Researcher: The target is the flavin prenyltransferase UbiX, with this sequence: MVRRLIIGISGASGFQYGVKALELLRAQDVETHLVVSKGAEMARASETAYARDEVYALADFVHPIGNIGACIASGTFKTDGMLVAPCSMRTLASVAHGFGDNLLTRAADVVLKERRRLVLMVRETPLNLAHLDNMKRVTEMGGVVFPPVPAMYRKPQTADDIVAHSVAHALSLFGIDTPDSAEWQGMAD

The starting design is a 65-residue minibinder: SEKEARQRLIRELNEMLDRLDEIDKEAMKAAARGEETEEAKAAYERRHHRKKRLKRELFEALKAQ

Predicted starting complex, target first:
Amino acid sequence: MVRRLIIGISGASGFQYGVKALELLRAQDVETHLVVSKGAEMARASETAYARDEVYALADFVHPIGNIGACIASGTFKTDGMLVAPCSMRTLASVAHGFGDNLLTRAADVVLKERRRLVLMVRETPLNLAHLDNMKRVTEMGGVVFPPVPAMYRKPQTADDIVAHSVAHALSLFGIDTPDSAEWQGMAD
Amino acid sequence: SEKEARQRLIRELNEMLDRLDEIDKEAMKAAARGEETEEAKAAYERRHHRKKRLKRELFEALKAQ
Repeated sequence: MVRRLIIGISGASGFQYGVKALELLRAQDVETHLVVSKGAEMARASETAYARDEVYALADFVHPIGNIGACIASGTFKTDGMLVAPCSMRTLASVAHGFGDNLLTRAADVVLKERRRLVLMVRETPLNLAHLDNMKRVTEMGGVVFPPVPAMYRKPQTADDIVAHSVAHALSLFGIDTPDSAEWQGMAD
Repeated sequence: SEKEARQRLIRELNEMLDRLDEIDKEAMKAAARGEETEEAKAAYERRHHRKKRLKRELFEALKAQ
């Protein structure tokens, strides 16, 4: 059976988290379905050197944010779930309250109602009460709130090391083990 | 030349991937409607693995530019 994962990129700082997920998944036997919000496109253009076509080429299928009729908007299209990386506070709020007014939030809503794994790499600091309430609500709904905090115990040498480790860990929650998801091997070697 | 052969390979890989993607677009519509047969699932899986191999080859050809 083909494993399918939906990758959503929303308009929070950290567009490279979504790109890293696509890069790591290319080596896996996983069909990727990408949705990029308008806010994420603006963040890509203003904060990164990634060309849009460069990013889109990493995914198996790209679905425009406005295409509410896409296959990933239907619960009968079987997937293993959805990773939103990064997840903006706007996207978090929409998911927490069932507002599926674009394809990204609709796909997340479908994933939750089908009891599939939804992982939101929420990116905001500091947090206010509304942010915390929305995270609690999504958790009660069965979503996984995954702030991409650095795992300094892995002794990262670059920002990319931090990003890769966080994304690899998030992907492991779908049962997808990548080279960067390996745990401490012990002190031998 | 080696450059011309690489460009031909890139074009051919993209054309094959485009054809496979067109077939899969129709298969995904059927799946979304709950109309996917076991035979269609198996065919989809074979196309998925074929596309993964072609995409690896395409990526390597593009890196060599």

How does it sit on the target?

Modeller: All structures and binding effects here are computed predictions, with no experimental measurements behind them. The binder uses two helices. On helix 1, Asp24 and Met28 lie against target Phe61, while Met28, Ala31 and Ala32 cover a patch around target Cys71 and Phe77. On helix 2, Tyr44, Glu45 and His48 meet the region around target Val2 and Glu31. Further along, Lys52 and Lys55 form salt bridges with target Asp60, and Phe59 rests against target Arg26. Each mutant is compared with the reference, meaning the best design so far.

Researcher: Were the binder to carry Lys55Phe, how would it fare?

Modeller: Likely far worse than the reference. Lys55, on helix 2, pairs its positive charge with target Asp60. A phenyl ring cannot do that, which may be why the mutant has no reliable predicted placement. The starting design stays.

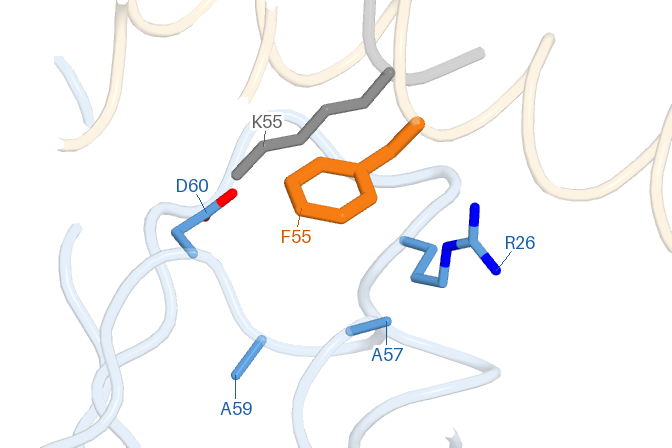
Lys55Phe near target Ala57 and Asp60, with the old side chain gray, the new one orange and target residues blue. Each close-up shows one of several predicted models, with close polar atoms joined by dashes; only those that persist from model to model count as bonds in the text.

Researcher: Tighter or looser binding after His48Tyr?

Modeller: Tighter, by prediction, so this becomes the reference. On helix 2, histidine touches target Val2 and Glu31 and hydrogen-bonds to Asp29. Tyrosine keeps all that, adds packing against target Asp29 and Val30, and hydrogen-bonds to the Val30 backbone. Its longer reach plausibly brings a polar group to backbone that histidine misses.

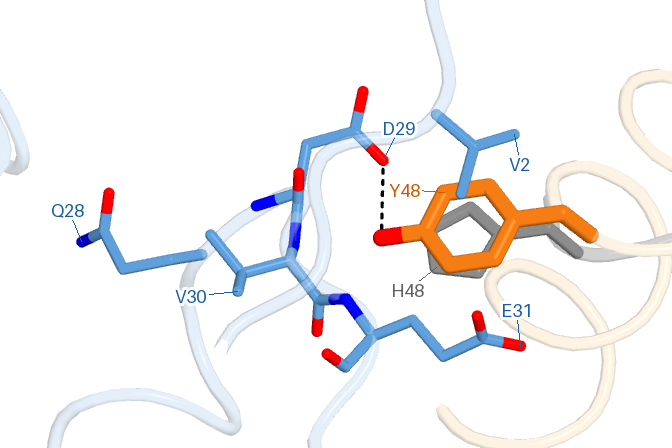
His48Tyr beside target Val2, Asp29, Val30 and Glu31.

Researcher: Is the Tyr44Ala mutant a weaker or stronger partner for the target?

Modeller: Much weaker, the prediction suggests. Tyr44, a turn from binder Tyr48, lies against target Arg4 and Glu31 and hydrogen-bonds to the latter. With alanine, no convincing complex emerges. Ring and hydroxyl disappear together, so either or both could matter.

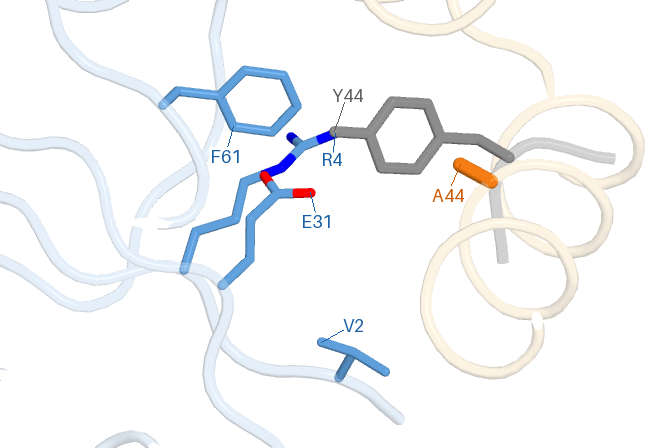
Tyr44Ala with target Val2, Arg4 and Glu31.

Researcher: How would a binder carrying Met28Trp compare with the reference?

Modeller: Likely better, and the mutation is carried forward. In the reference, this helix 1 methionine touches target His33, Phe61, Cys71 and Phe77. Tryptophan has the same partners, and its broad ring probably fills this largely aromatic patch more fully.

Other contacts shift too. Binder Asp21 meets target Phe61, binder Tyr44 hydrogen-bonds to target Arg4, and binder Lys52 settles against target Asp60. Meanwhile binder Ala31 leaves target Phe77, and binder Ala32 loses its contact with target Cys71 and its backbone hydrogen bond to target Ser74.

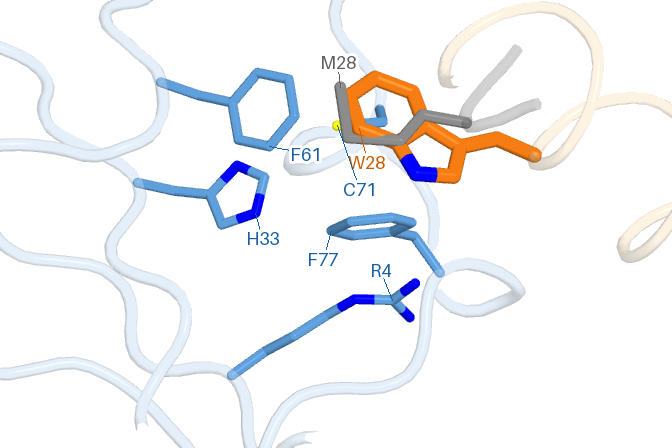
Met28Trp among target His33, Phe61, Cys71 and Phe77.

Researcher: Does Lys55Val tighten or loosen binding?

Modeller: It is predicted to loosen it greatly. Lys55 now lies along target Ala57 and Asp60 and hydrogen-bonds to the backbone of target Ala59. The valine mutant finds no dependable fit, perhaps because its short, branched side chain has neither the reach nor a hydrogen-bond donor.

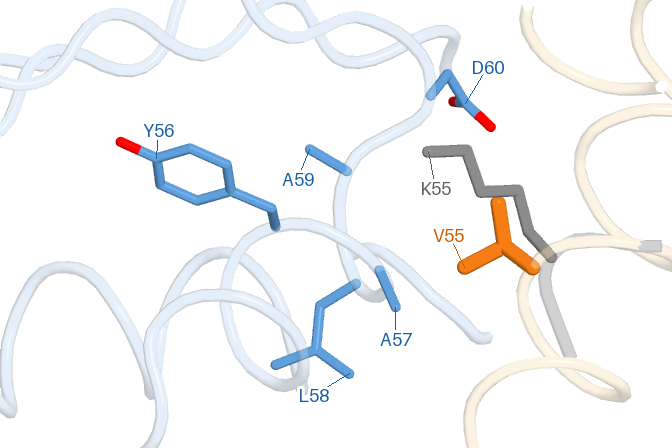
Lys55Val overlaid on the reference pose, near target Ala57, Ala59 and Asp60.

Researcher: Does Trp28Tyr make a weaker or stronger partner?

Modeller: A far weaker one, as modelled. Tryptophan covers target His33, Phe61, Cys71 and Phe77, whereas tyrosine leaves the binder's position uncertain. Since methionine also fits here, an aromatic ring seems neither necessary nor sufficient. Tyrosine's shape or its hydroxyl may suit this mostly nonpolar patch poorly.

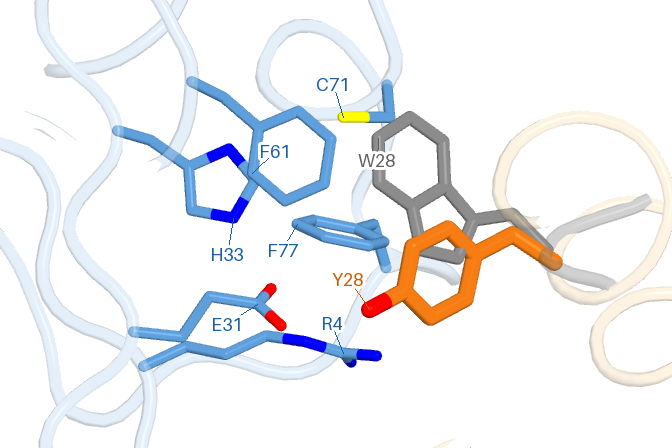
Trp28Tyr overlaid on the reference pose, near target His33, Phe61, Cys71 and Phe77.

Researcher: Were the binder to carry Leu62Arg, how would it do?

Modeller: Likely much worse than the reference. Leu62, near the end of helix 2, rests against target Asp53 and Glu54. Arginine might seem a natural partner for those acids, yet no trustworthy arrangement is predicted. The contacts don't explain this, though leucine's compact packing may count for more than opposite charge.

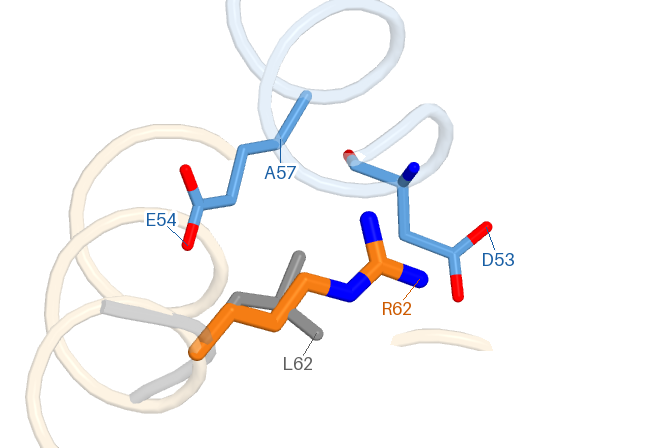
Leu62Arg overlaid on the reference pose, near target Asp53 and Glu54.

Researcher: Tighter or looser after Phe59Ala?

Modeller: Far looser, by prediction. In the reference, this helix 2 ring lies across target Glu54, Ala57 and Leu58, on a helical surface. Alanine's methyl group could cover little of that, and the lost nonpolar contact probably explains why the mutant has no clear docking position.

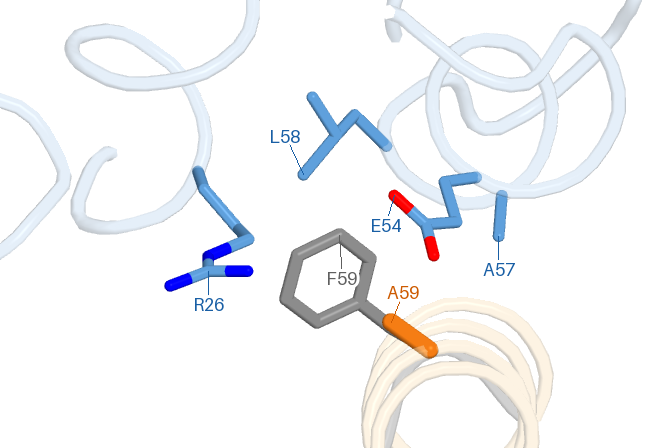
Phe59Ala overlaid on the reference pose, near target Glu54, Ala57 and Leu58.

Researcher: Is Lys52Ala a weaker or stronger partner?

Modeller: Much weaker, it appears from the prediction. From helix 2, Lys52 hydrogen-bonds to the backbone of target Val30 and forms a close salt bridge with target Asp60, linking two loops. Alanine can make neither bond, and its complex is not placed reliably.

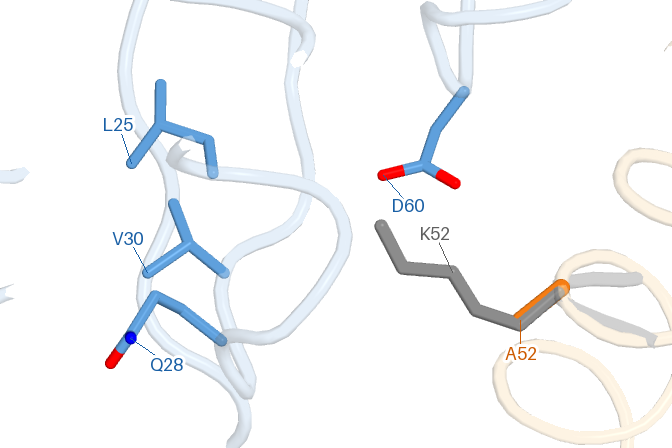
Lys52Ala overlaid on the reference pose, near target Val30 and Asp60.

Researcher: How would the binder fare with Lys55Asn?

Modeller: Likely far worse than the reference, with no settled placement. Asparagine can donate a hydrogen bond, but may be too short to reach the target Ala59 backbone as lysine does, and it brings no charge to target Asp60. Together with phenylalanine and valine, it suggests that this position needs length and positive charge.

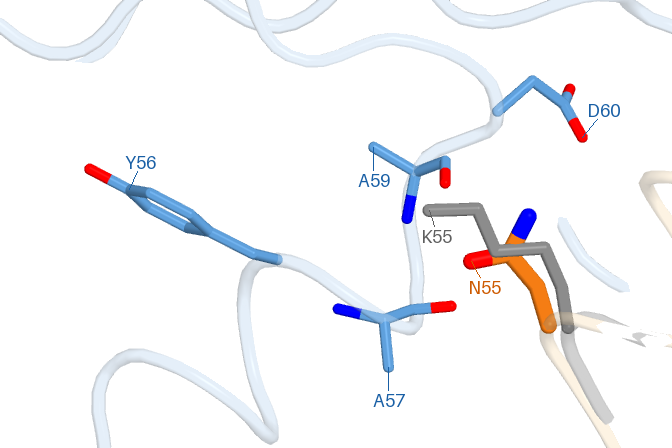
Lys55Asn overlaid on the reference pose, near target Ala57, Ala59 and Asp60.

Researcher: Is binding tighter or looser with Lys63Tyr?

Modeller: It is computed to be far looser. Lys63, at the tail of helix 2, only grazes target Glu54, yet tyrosine leaves no credible bound arrangement. So slight a contact doesn't explain the result, although losing a positive charge near an acidic patch might contribute.

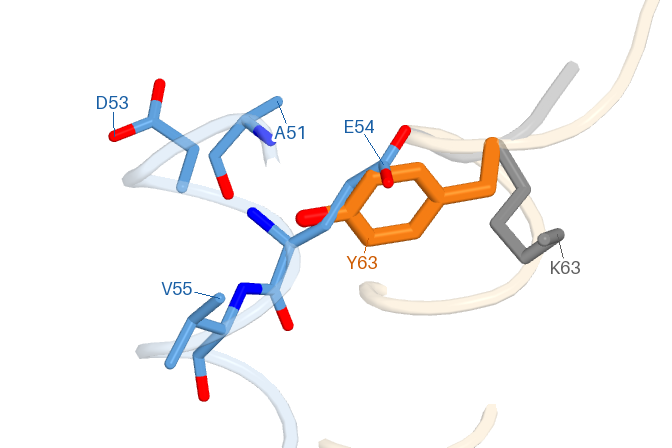
Lys63Tyr overlaid on the reference pose, near target Asp53 and Glu54.

Researcher: Is the Lys51Arg mutant a weaker or stronger partner?

Modeller: Far stronger, the prediction suggests, and it becomes the reference. Lysine at this helix 2 position only brushes target Phe61. Arginine lies against target Asp60 and Phe61 and hydrogen-bonds to the Asp60 backbone. The charge is unchanged, so the benefit probably comes from the reach and flat shape of its guanidinium group.

Elsewhere, binder Tyr48 recovers a hydrogen bond to target Asp29 that had lapsed, and binder Lys55 gains one to the target Tyr56 backbone, plus packing against target Ala59. Binder Asp21 and Glu45 lose touch with target Phe61 and Val2, respectively.

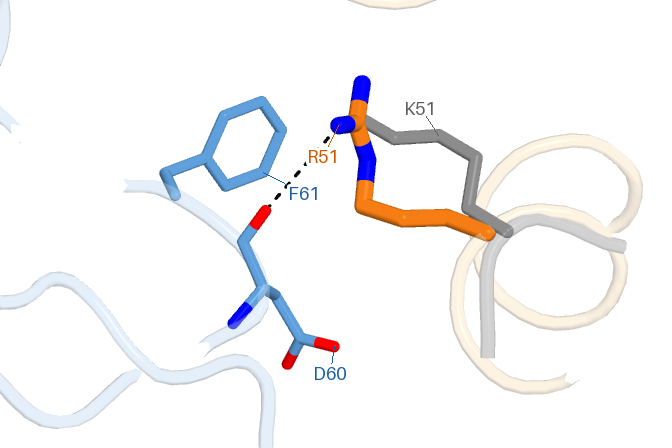
Lys51Arg beside target Asp60 and Phe61.

Researcher: Were the binder to carry Asp24Val, how would it compare?

Modeller: Likely worse than the reference. Both side chains touch target Phe61 from helix 1, so that contact doesn't explain the difference. The losses fall on helix 2: Tyr48's hydrogen bond to target Asp29, Arg51's packing against target Asp60, and Lys55's against target Ala59. Aspartate may help position that helix indirectly, and it stays.

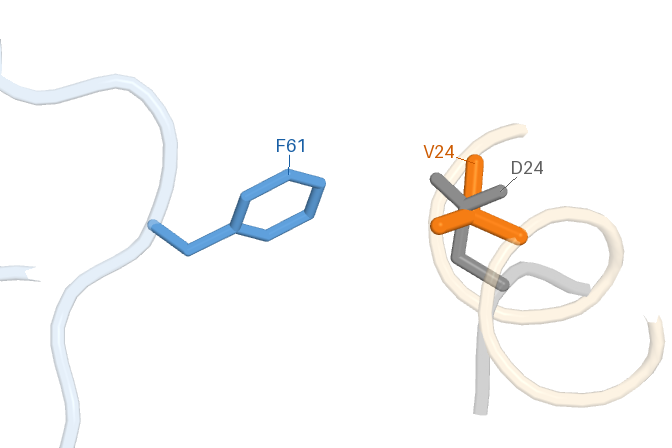
Asp24Val beside target Phe61.

Researcher: Tighter or looser binding after Lys52Tyr?

Modeller: Much looser, as modelled. Lysine links the target Val30 backbone to target Asp60, while the tyrosine mutant has no well-defined place on the target. With both small alanine and bulky tyrosine faring badly, the flexible, charged side chain is probably what counts.

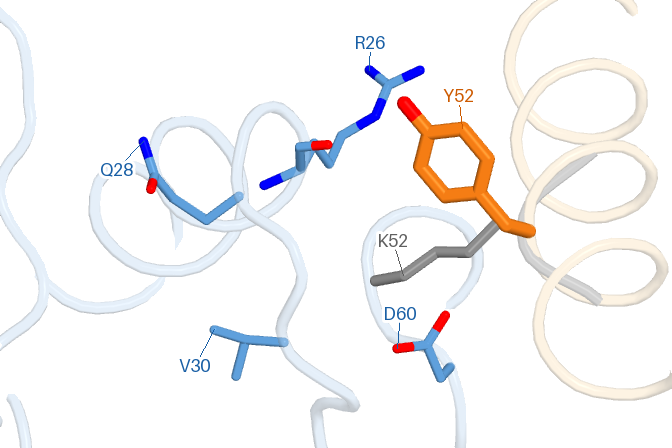
Lys52Tyr overlaid on the reference pose, near target Val30 and Asp60.

Researcher: Does Arg51Asn give a weaker or stronger partner?

Modeller: A far weaker one is predicted, with no dependable fit. Arginine spans target Asp60 and Phe61 while bonding to the Asp60 backbone. Asparagine is polar but short and neutral, and presumably cannot do both jobs.

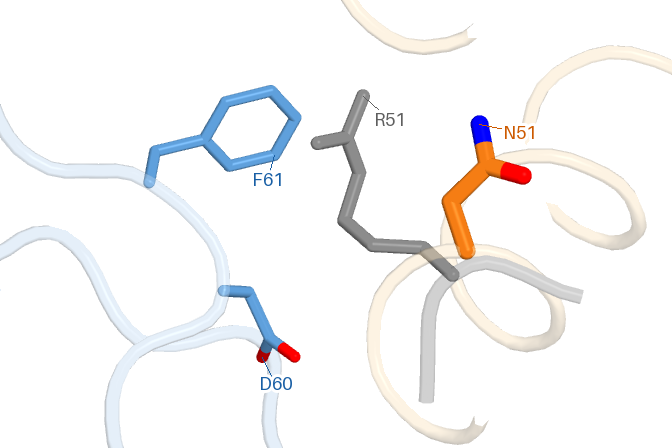
Arg51Asn overlaid on the reference pose, near target Asp60 and Phe61.

Researcher: How would the binder fare with Arg51Leu?

Modeller: Likely far worse than the reference. Leucine could in principle rest against target Phe61, but it gives up arginine's charge and its hydrogen bond to the target Asp60 backbone. The mutant's placement is uncertain, suggesting that nonpolar surface alone is not enough.

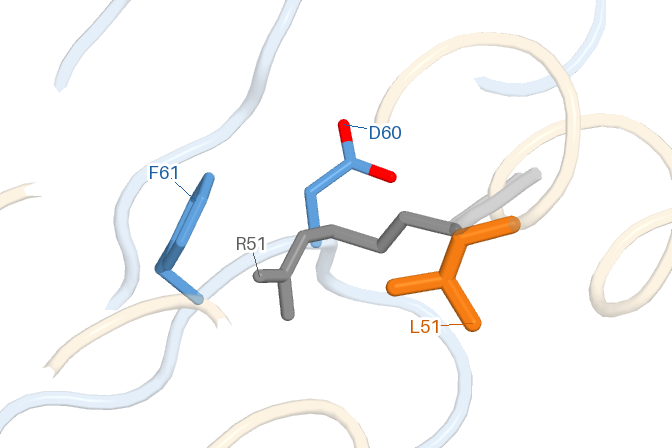
Arg51Leu beside target Asp60 and Phe61.

Researcher: Tighter or looser with Arg51Tyr?

Modeller: Far looser, by prediction. Tyrosine offers a flat face and a hydrogen-bond donor, as arginine does at target Phe61 and Asp60, yet no convincing complex results. Like asparagine and leucine it is neutral, whereas lysine supports a defined complex. That points to positive charge, with arginine's geometry adding to it.

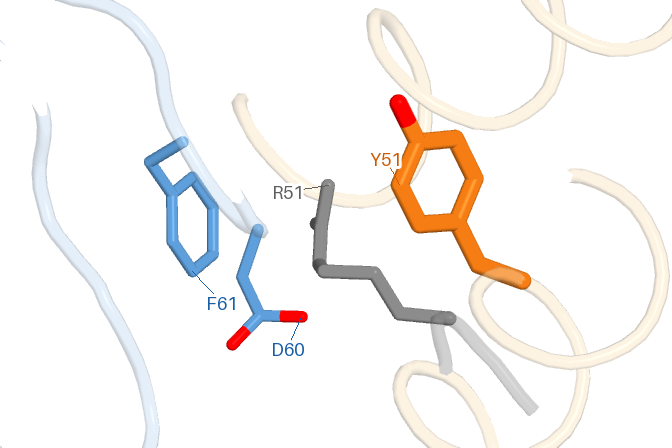
Arg51Tyr overlaid on the reference pose, near target Asp60 and Phe61.

Researcher: Which design comes out best overall?

Modeller: The one carrying His48Tyr, Met28Trp and Lys51Arg. It is predicted to bind far better than the starting design, with a confidently modelled interface. Its sequence is: SEKEARQRLIRELNEMLDRLDEIDKEAWKAAARGEETEEAKAAYERRYHRRKRLKRELFEALKAQ

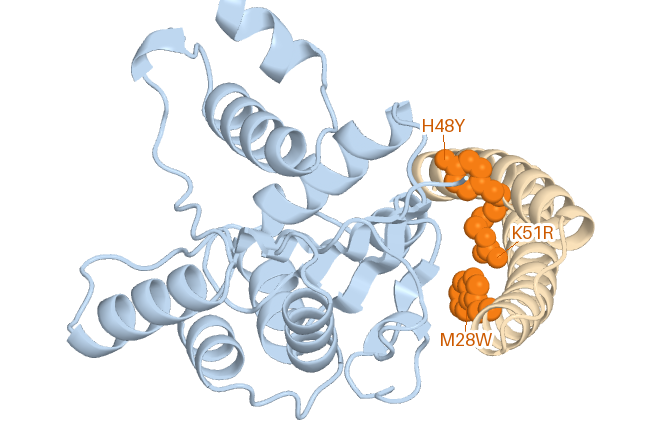
The final complex, with the target pale blue, the binder pale orange and the side chains that differ from the start as orange spheres.

Researcher: What does this target want from a binder?

Modeller: The predictions favor long, positive side chains around target Asp60, namely binder Arg51, Lys52 and Lys55, each also hydrogen-bonding to target backbone. Around them, they favor binder Trp28 on the patch containing target Phe61 and Phe77, and binder Tyr44 and Tyr48, which combine ring packing with hydrogen bonds near target Glu31. Binder Phe59 and Leu62 supply nonpolar packing on the target helix around Glu54.

They disfavor neutral replacements at binder positions 51, 52 and 55, trimming the rings at 44 or 59 to alanine, and tyrosine at 28. They also favor keeping binder Asp24 over valine, Leu62 over arginine and Lys63 over tyrosine, preferences that the nearest target residues alone would not reveal.